The target is a conserved phage C-terminal domain-containing protein from Periweissella fabaria, possibly just one domain of it.

Target sequence: MNSEQSTDRNQEACTQIITHLNAKTGRRYNPKAISTRKLLNARLQEGYQVEDFIKVIDTKVSHWLNDEKYNMYLRPGTLFGAKFDNYINENVSNSDKRNGSCSDEEVWYE

Starting nanobody, numbered sequentially like the target: EVQLVESGGGTVQPGGSLRLSCEVSGTFSFIYRMGWDRQAPGKQRELVATITFTDDINYADSVKGRFAISRDKDKNTVYLEMNNLKPEDTAVYYCDVEVFSRRGLGLVHSWGQGTQVTVSS

This is the structural model for those sequences.
Amino acid sequence: MNSEQSTDRNQEACTQIITHLNAKTGRRYNPKAISTRKLLNARLQEGYQVEDFIKVIDTKVSHWLNDEKYNMYLRPGTLFGAKFDNYINENVSNSDKRNGSCSDEEVWYE
Amino acid sequence: EVQLVESGGGTVQPGGSLRLSCEVSGTFSFIYRMGWDRQAPGKQRELVATITFTDDINYADSVKGRFAISRDKDKNTVYLEMNNLKPEDTAVYYCDVEVFSRRGLGLVHSWGQGTQVTVSS
Repeated sequence: MNSEQSTDRNQEACTQIITHLNAKTGRRYNPKAISTRKLLNARLQEGYQVEDFIKVIDTKVSHWLNDEKYNMYLRPGTLFGAKFDNYINENVSNSDKRNGSCSDEEVWYE
Repeated sequence: EVQLVESGGGTVQPGGSLRLSCEVSGTFSFIYRMGWDRQAPGKQRELVATITFTDDINYADSVKGRFAISRDKDKNTVYLEMNNLKPEDTAVYYCDVEVFSRRGLGLVHSWGQGTQVTVSS
């Protein structure tokens, strides 16, 4: 049990997370980029799991991918940086509206 | 470099059940998504069910409540349990996987050879 095994587990998690982001956005972010790995490792050290990152990606893609102003923010620096906690909690509110509402979710941003 | 071994097809009467399986082997980093497509004669190929590496499941409307997808992570195998089969379920069923290859940054999509499912009285 040393830093090499922890690094390997985090490396696989980073690969899974960025692979999902690329699949959902059609972009080609590098899971081995140092800046990306630092962001993801910081969130993993805070106790977040891969599933949390997947939920944030899915939520923000649903909001931003087809938005001309906001699609540029679907990137590791924005999604997994200082606002990650905000984005993960945003999903809870949008999930409730999606279950009981029609197509007008865009009118109520927070 | 990715091999898919499908099994479980056959002929059943309406209301019958079948279980398909697909084992994934070869060289890859991880399996991103597994699933099943089908193609009936004279029709376009359609998605039946998918399951992701985080166990997010999706079904075509035509099979919801009758089909169940699952996977065995340790065996890299995906299953499709098909219950209450109807004549319109007759098709060739294809295992459909996306894996992340260490050789590239993207997903590699692979299909199996297909297995025939026939529902007739």

All structures and binding effects described here are computed predictions, with none measured in a laboratory.

## Mutant 1: positions 53 and 107

Do F53L and L107V compromise recognition of the target? Yes, predicted recognition is compromised. In the starting design, binder Phe53 in CDR2 rests against target Gln16 and Ile54, while Leu107 in CDR3 meets target Thr19. The mutant cannot be placed reliably on the target. Both side chains shrink and may no longer reach these helical residues, though their effects cannot be separated. The starting design remains the parent sequence.

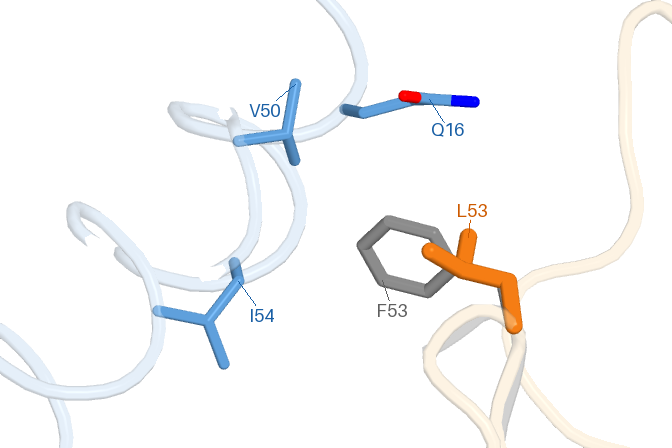
F53L overlaid on the parent's pose near target Gln16, Val50 and Ile54, with the old side chain gray, the new one orange and target residues blue. Dashes in these pictures mark polar contacts in a single prediction; the description keeps to bonds found in a majority of the models.

## Mutant 2: positions 30 and 32

If the parent sequence acquires F30T and Y32N, which way would binding move? Downward, the prediction says. In CDR1, Phe30 covers target Thr15, Gln16 and Thr19, and Tyr32 lies against target His20 and Ala23, hydrogen-bonding to the histidine. No dependable binding arrangement emerges with the replacements, perhaps because small polar groups cover much less helix than two rings. Neither is kept.

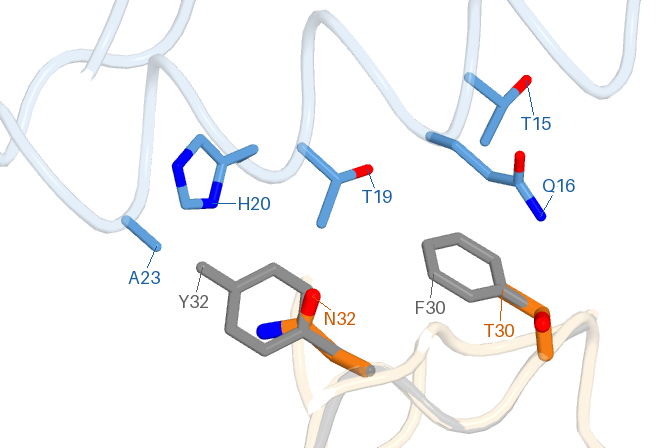
F30T and Y32N on the parent's pose, beside target Thr15, Gln16, Thr19, His20 and Ala23.

## Mutant 3: positions 100 and 105

Do F100L and L105F make this nanobody a better binder? Yes, they are predicted to. Within CDR3, Leu100 only grazes target Thr15 and Thr19, where Phe100 sat firmly. Meanwhile, the faint contact of Leu105 with target Asn22, Asn30 and Pro31 gives way to Phe105 lying against target Arg28, Asn30 and Pro31. A flat ring plausibly suits this loop, although neither substitution is tested alone. This mutant becomes the parent sequence.

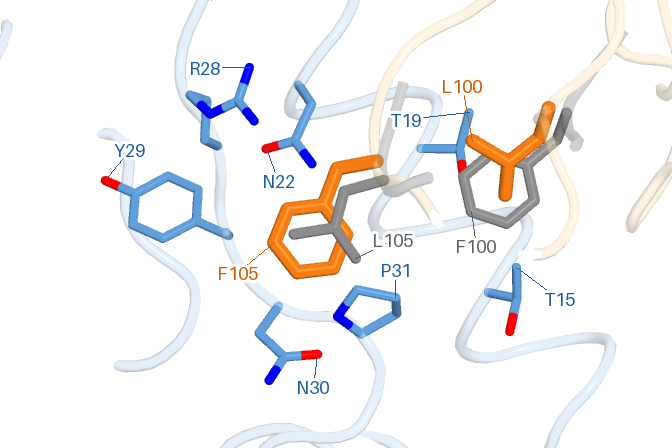
F100L and L105F with target Thr15, Thr19, Asn22 and the Arg28 to Pro31 loop.

## Mutant 4: positions 100, 105 and 109

With L100F, F105G and H109R, does the binder become less sticky? No, it is predicted to be about equally sticky. Gly105 gives up the target loop, but Phe100 regains its hold on target Thr15 and Thr19. Binder residue 109 makes no lasting contact as histidine or arginine. The nanobody also repositions, bringing its Thr54 against target Glu51, so gains may offset losses. The parent sequence stands.

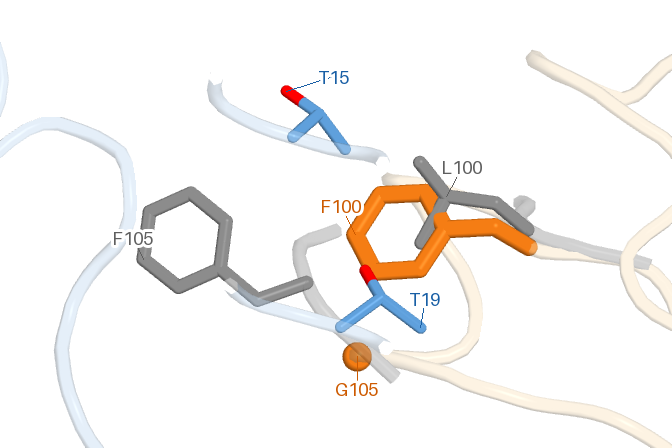
L100F and F105G near target Thr15 and Thr19, with the parent overlaid on the new pose.

## Mutant 5: positions 30, 32 and 105

Do F30L, Y32W and F105R compromise recognition? Yes, severely, according to the prediction. Three binder contacts change at once: Phe30 on the target helix, Tyr32 now against target Thr19 and His20, and Phe105 on the target loop. No credible complex results. Leucine is smaller, tryptophan is bulkier with a differently placed hydrogen-bond donor, and arginine could repel target Arg28. Any of these might contribute, and all are dropped.

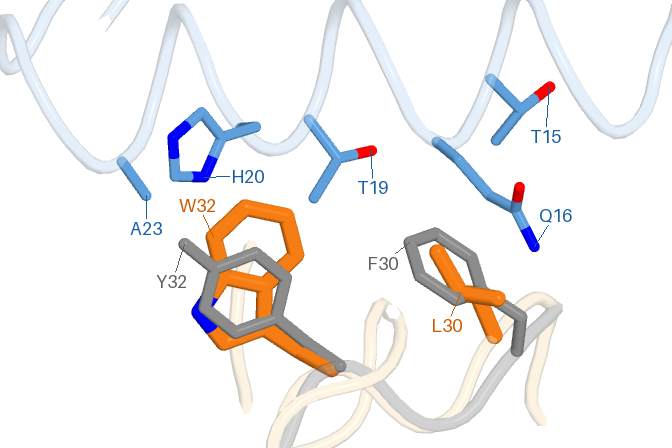
F30L and Y32W on the parent's pose, near target Thr15, Gln16, Thr19, His20 and Ala23.

## Mutant 6: positions 29 and 30

Suppose the parent sequence gains S29G and F30N: where would binding go? Sharply downward, most likely. Binder Ser29 has no consistent target partner, whereas Phe30 spans target Thr15, Gln16 and Thr19. The mutant's placement is uncertain. Losing the ring is the likelier cause, though glycine could also loosen CDR1. The parent sequence is retained.

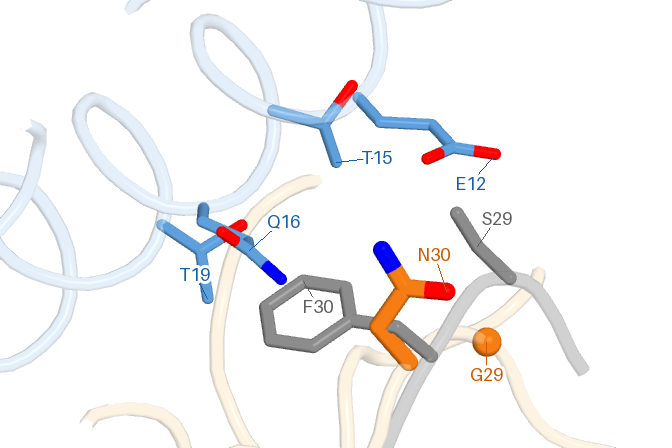
S29G and F30N beside target Glu12, Thr15, Gln16 and Thr19.

## Mutant 7: position 107

Does L107A make a better binder? No, a far worse one by prediction. Binder Leu107 only brushes target Thr19 and Ala23 in this parent, yet with alanine the complex is no longer modelled convincingly. Such light contacts do not explain so large a loss; leucine may also support the shape of CDR3. Leu107 stays.

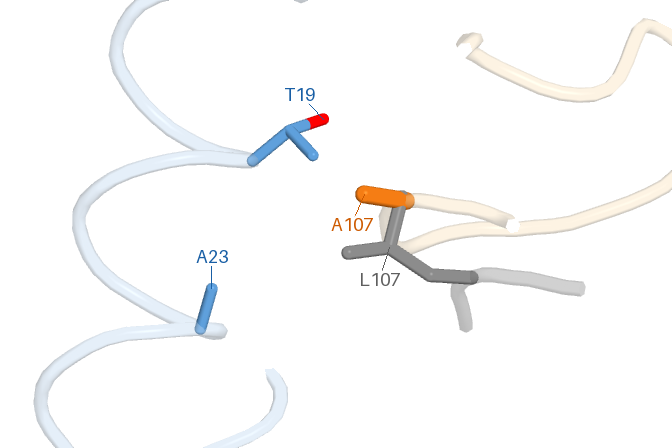
L107A next to target Thr19 and Ala23.

## Mutant 8: positions 29, 54 and 107

With S29R, T54V and L107Y, is the binder less sticky? Yes, it is expected to be much less sticky. In the parent, binder Ser29 is unengaged, Thr54 skims target Ile54, and Leu107 skims target Thr19 and Ala23. The mutant finds no reliable placement. Position 107 may tolerate extra bulk as poorly as it tolerates trimming, but the other substitutions could be responsible. None carries forward.

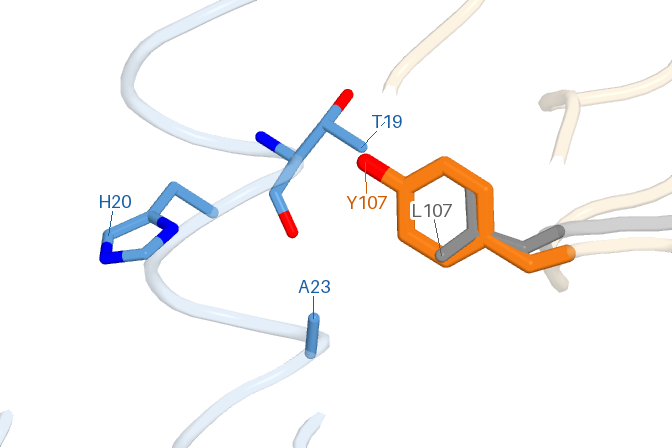
L107Y on the parent's pose, near target Thr19, His20 and Ala23.

## Mutant 9: positions 30, 32 and 105

Do F30N, Y32Q and F105K compromise recognition? Yes, predicted recognition suffers badly. The binder rings that meet the target's Thr15 to His20 stretch and Arg28 to Pro31 loop all become polar or charged, leaving no trustworthy model of the complex. Amides can hydrogen-bond, but probably cannot replace broad aromatic surfaces here. The parent sequence is unchanged.

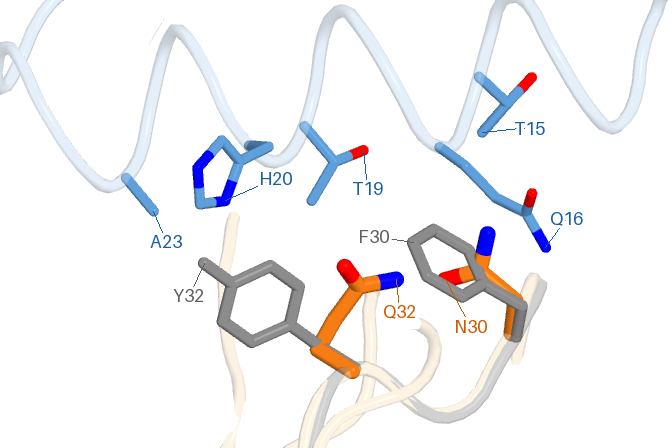
F30N and Y32Q on the parent's pose, beside target Thr15, Gln16, Thr19, His20 and Ala23.

## Mutant 10: positions 53 and 105

If the parent sequence takes on F53L and F105Y, which way would binding move? Downward, most likely. Binder Phe53 reaches target Gln16, His20 and Ile54, while Leu53 keeps only Gln16. Binder Tyr105 retains target Asn30 and Pro31 but loses the Arg28 contact that Phe105 makes. Both sites cover less target, which may explain the decline, and both phenylalanines stay.

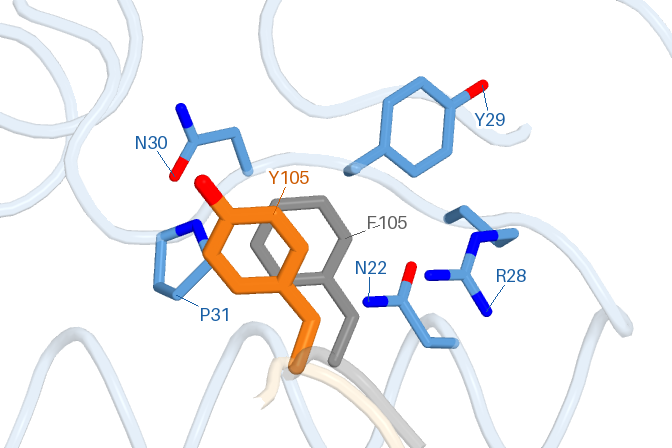
F105Y with target Asn22, Arg28, Tyr29, Asn30 and Pro31.

## Mutant 11: positions 29 and 54

Do S29N and T54P make a better binder? No, predicted binding is essentially the same. Binder Asn29 lightly touches target Thr15, and Pro54 sits more firmly against target Ile54 than threonine does. Binder Phe53 also picks up target Val50. These extra contacts bring no clear advantage, and the parent sequence is kept.

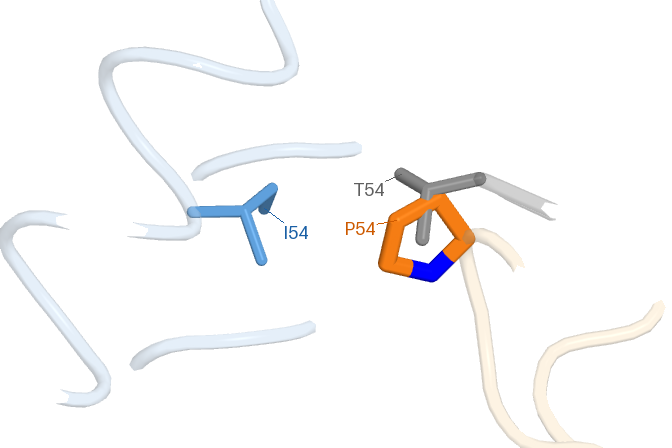
T54P beside target Ile54.

## Mutant 12: positions 29 and 32

With S29A and Y32P, does the binder lose stickiness? Yes, the predicted loss is large. Binder Ser29 has no stable contact to give up, but proline removes the Tyr32 ring from target Thr19 and His20, along with its hydrogen bond. It may also distort the CDR1 backbone. With no convincing complex, both substitutions are discarded.

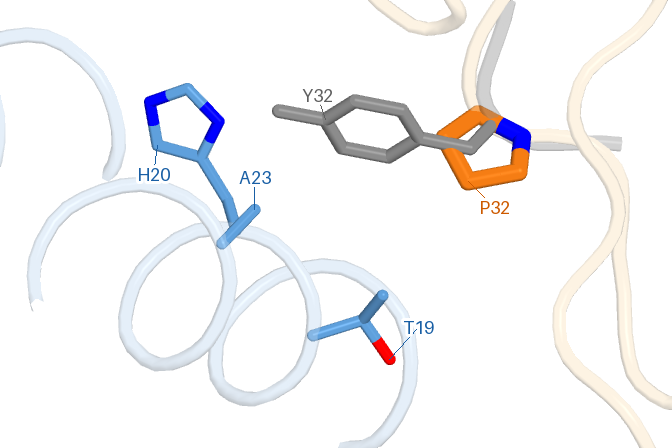
Y32P on the parent's pose, near target Thr19, His20 and Ala23.

## Mutant 13: position 98

Does E98D compromise recognition? No, predicted recognition is about unchanged. This CDR3 substitution keeps the negative charge and shortens the side chain by one carbon. Neither form engages the target consistently, which fits the flat result. The parent sequence keeps Glu98.

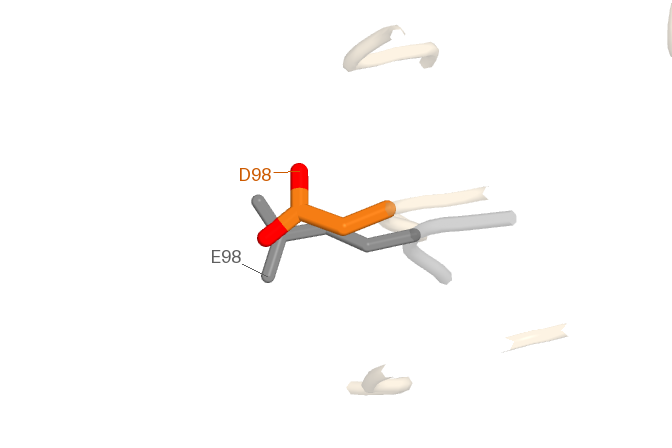
E98D, with no target residue close enough to be drawn.

## Mutant 14: position 32

Should the parent sequence acquire Y32F, where would binding go? Steeply downward, the prediction indicates. Binder Tyr32 lies against target Thr19 and His20 and hydrogen-bonds to His20. Phenylalanine lacks only the hydroxyl, yet the nanobody can no longer be positioned with confidence. That hydrogen bond therefore appears central, consistent with the losses in every other mutant altering this position. Tyr32 stays.

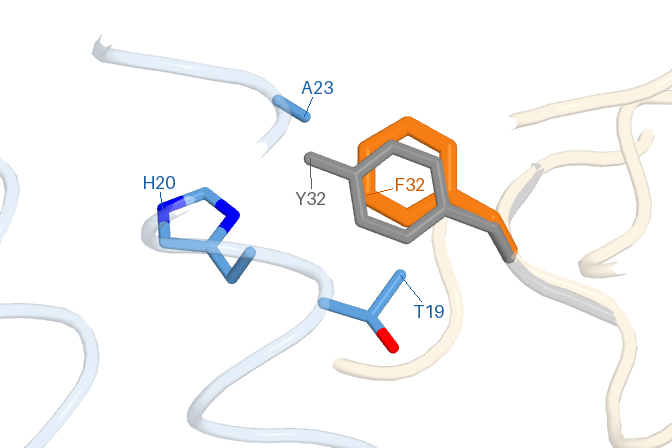
Y32F on the parent's pose, beside target Thr19, His20 and Ala23.

## Mutant 15: position 30

Does F30S make a better binder? No, it is predicted to make a much worse one. Serine is too small to cover target Thr15, Gln16 and Thr19 as binder Phe30 does, and no reliable arrangement is found. This lone substitution suggests that the ring itself matters, in line with the mutants carrying threonine, leucine or asparagine here. Phe30 stays.

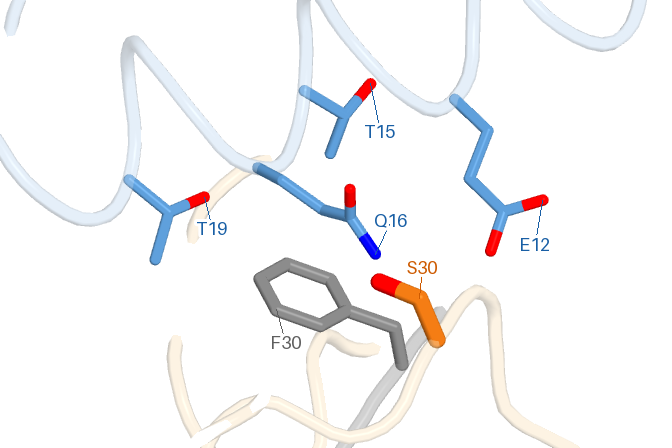
F30S near target Glu12, Thr15, Gln16 and Thr19.

## Mutant 16: position 54

With T54I, does the binder become less sticky? No, it is predicted to become stickier. The glancing contact of binder Thr54 with target Ile54 becomes a solid one between two isoleucines. Proline also made this contact without an overall gain, so isoleucine's longer hydrophobic side chain may be what helps. This mutant becomes the parent sequence.

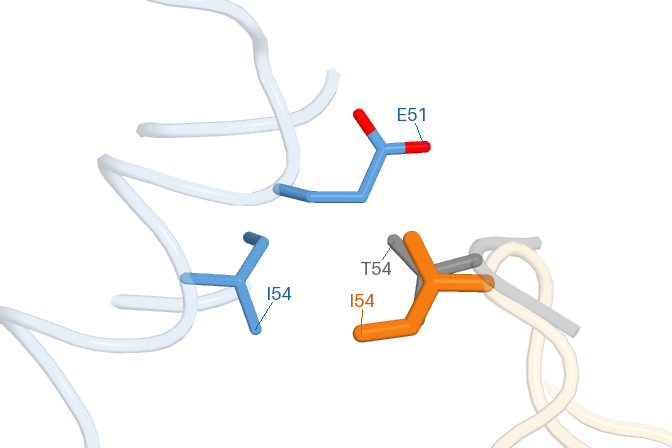
T54I beside target Glu51 and Ile54.

## Mutant 17: positions 98, 101 and 109

Do E98D, S101L and H109R compromise recognition? No, predicted recognition improves. None of these CDR3 positions holds the target steadily in the parent. Now the nanobody settles differently: its Asp98 touches and hydrogen-bonds to target Tyr109, its Arg109 lies against that same tyrosine, and its Phe105 rests on target Arg28. Binder Leu101 remains unengaged. E98D alone was neutral and Arg109 found no partner in mutant 4, so the gain may depend on the combination. All three are kept.

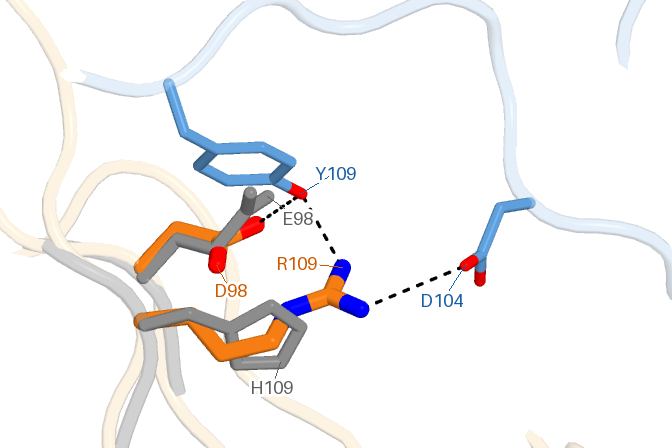
E98D and H109R near target Asp104 and Tyr109, with the parent overlaid on the new pose.

## What this target wants

The best design is mutant 17, carrying T54I, E98D, F100L, S101L, L105F and H109R. Its predicted binding is far better than the starting design's, with moderate confidence in the interface.

Final sequence: EVQLVESGGGTVQPGGSLRLSCEVSGTFSFIYRMGWDRQAPGKQRELVATITFIDDINYADSVKGRFAISRDKDKNTVYLEMNNLKPEDTAVYYCDVDVLLRRGFGLVRSWGQGTQVTVSS

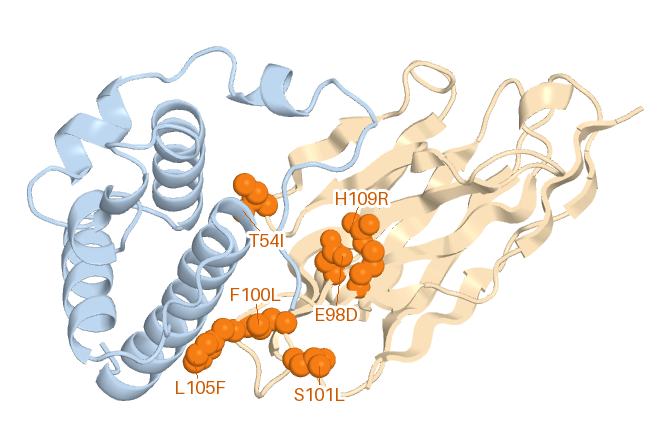
The final complex, with the target pale blue, the binder pale orange and side chains that differ from the start as orange spheres.

On the target's helices, the predictions favor binder Phe30 across Thr15, Gln16 and Thr19, and binder Tyr32 with its hydroxyl available to His20. In CDR2, they favor Phe53 against target Gln16 and Ile54, with a hydrophobic isoleucine beside it at binder position 54.

In CDR3, they favor Phe105 on target Arg28, Asn30 and Pro31, though its loss can apparently be offset. Binder Leu107 lies against target Thr19 and Tyr109, and the combination including Asp98 and Arg109 also engages that tyrosine. The backbone contributes too: binder Phe105, Gly106 and Leu107 all hydrogen-bond through it to target Glu110, and Phe105 also to target Asn22.

The predictions argue most clearly against a small polar residue at binder position 30, removing the Tyr32 hydroxyl, or trimming Leu107 to alanine. Leucine at 53 and positive charge at 105 also look unfavorable, although they appear only alongside other substitutions.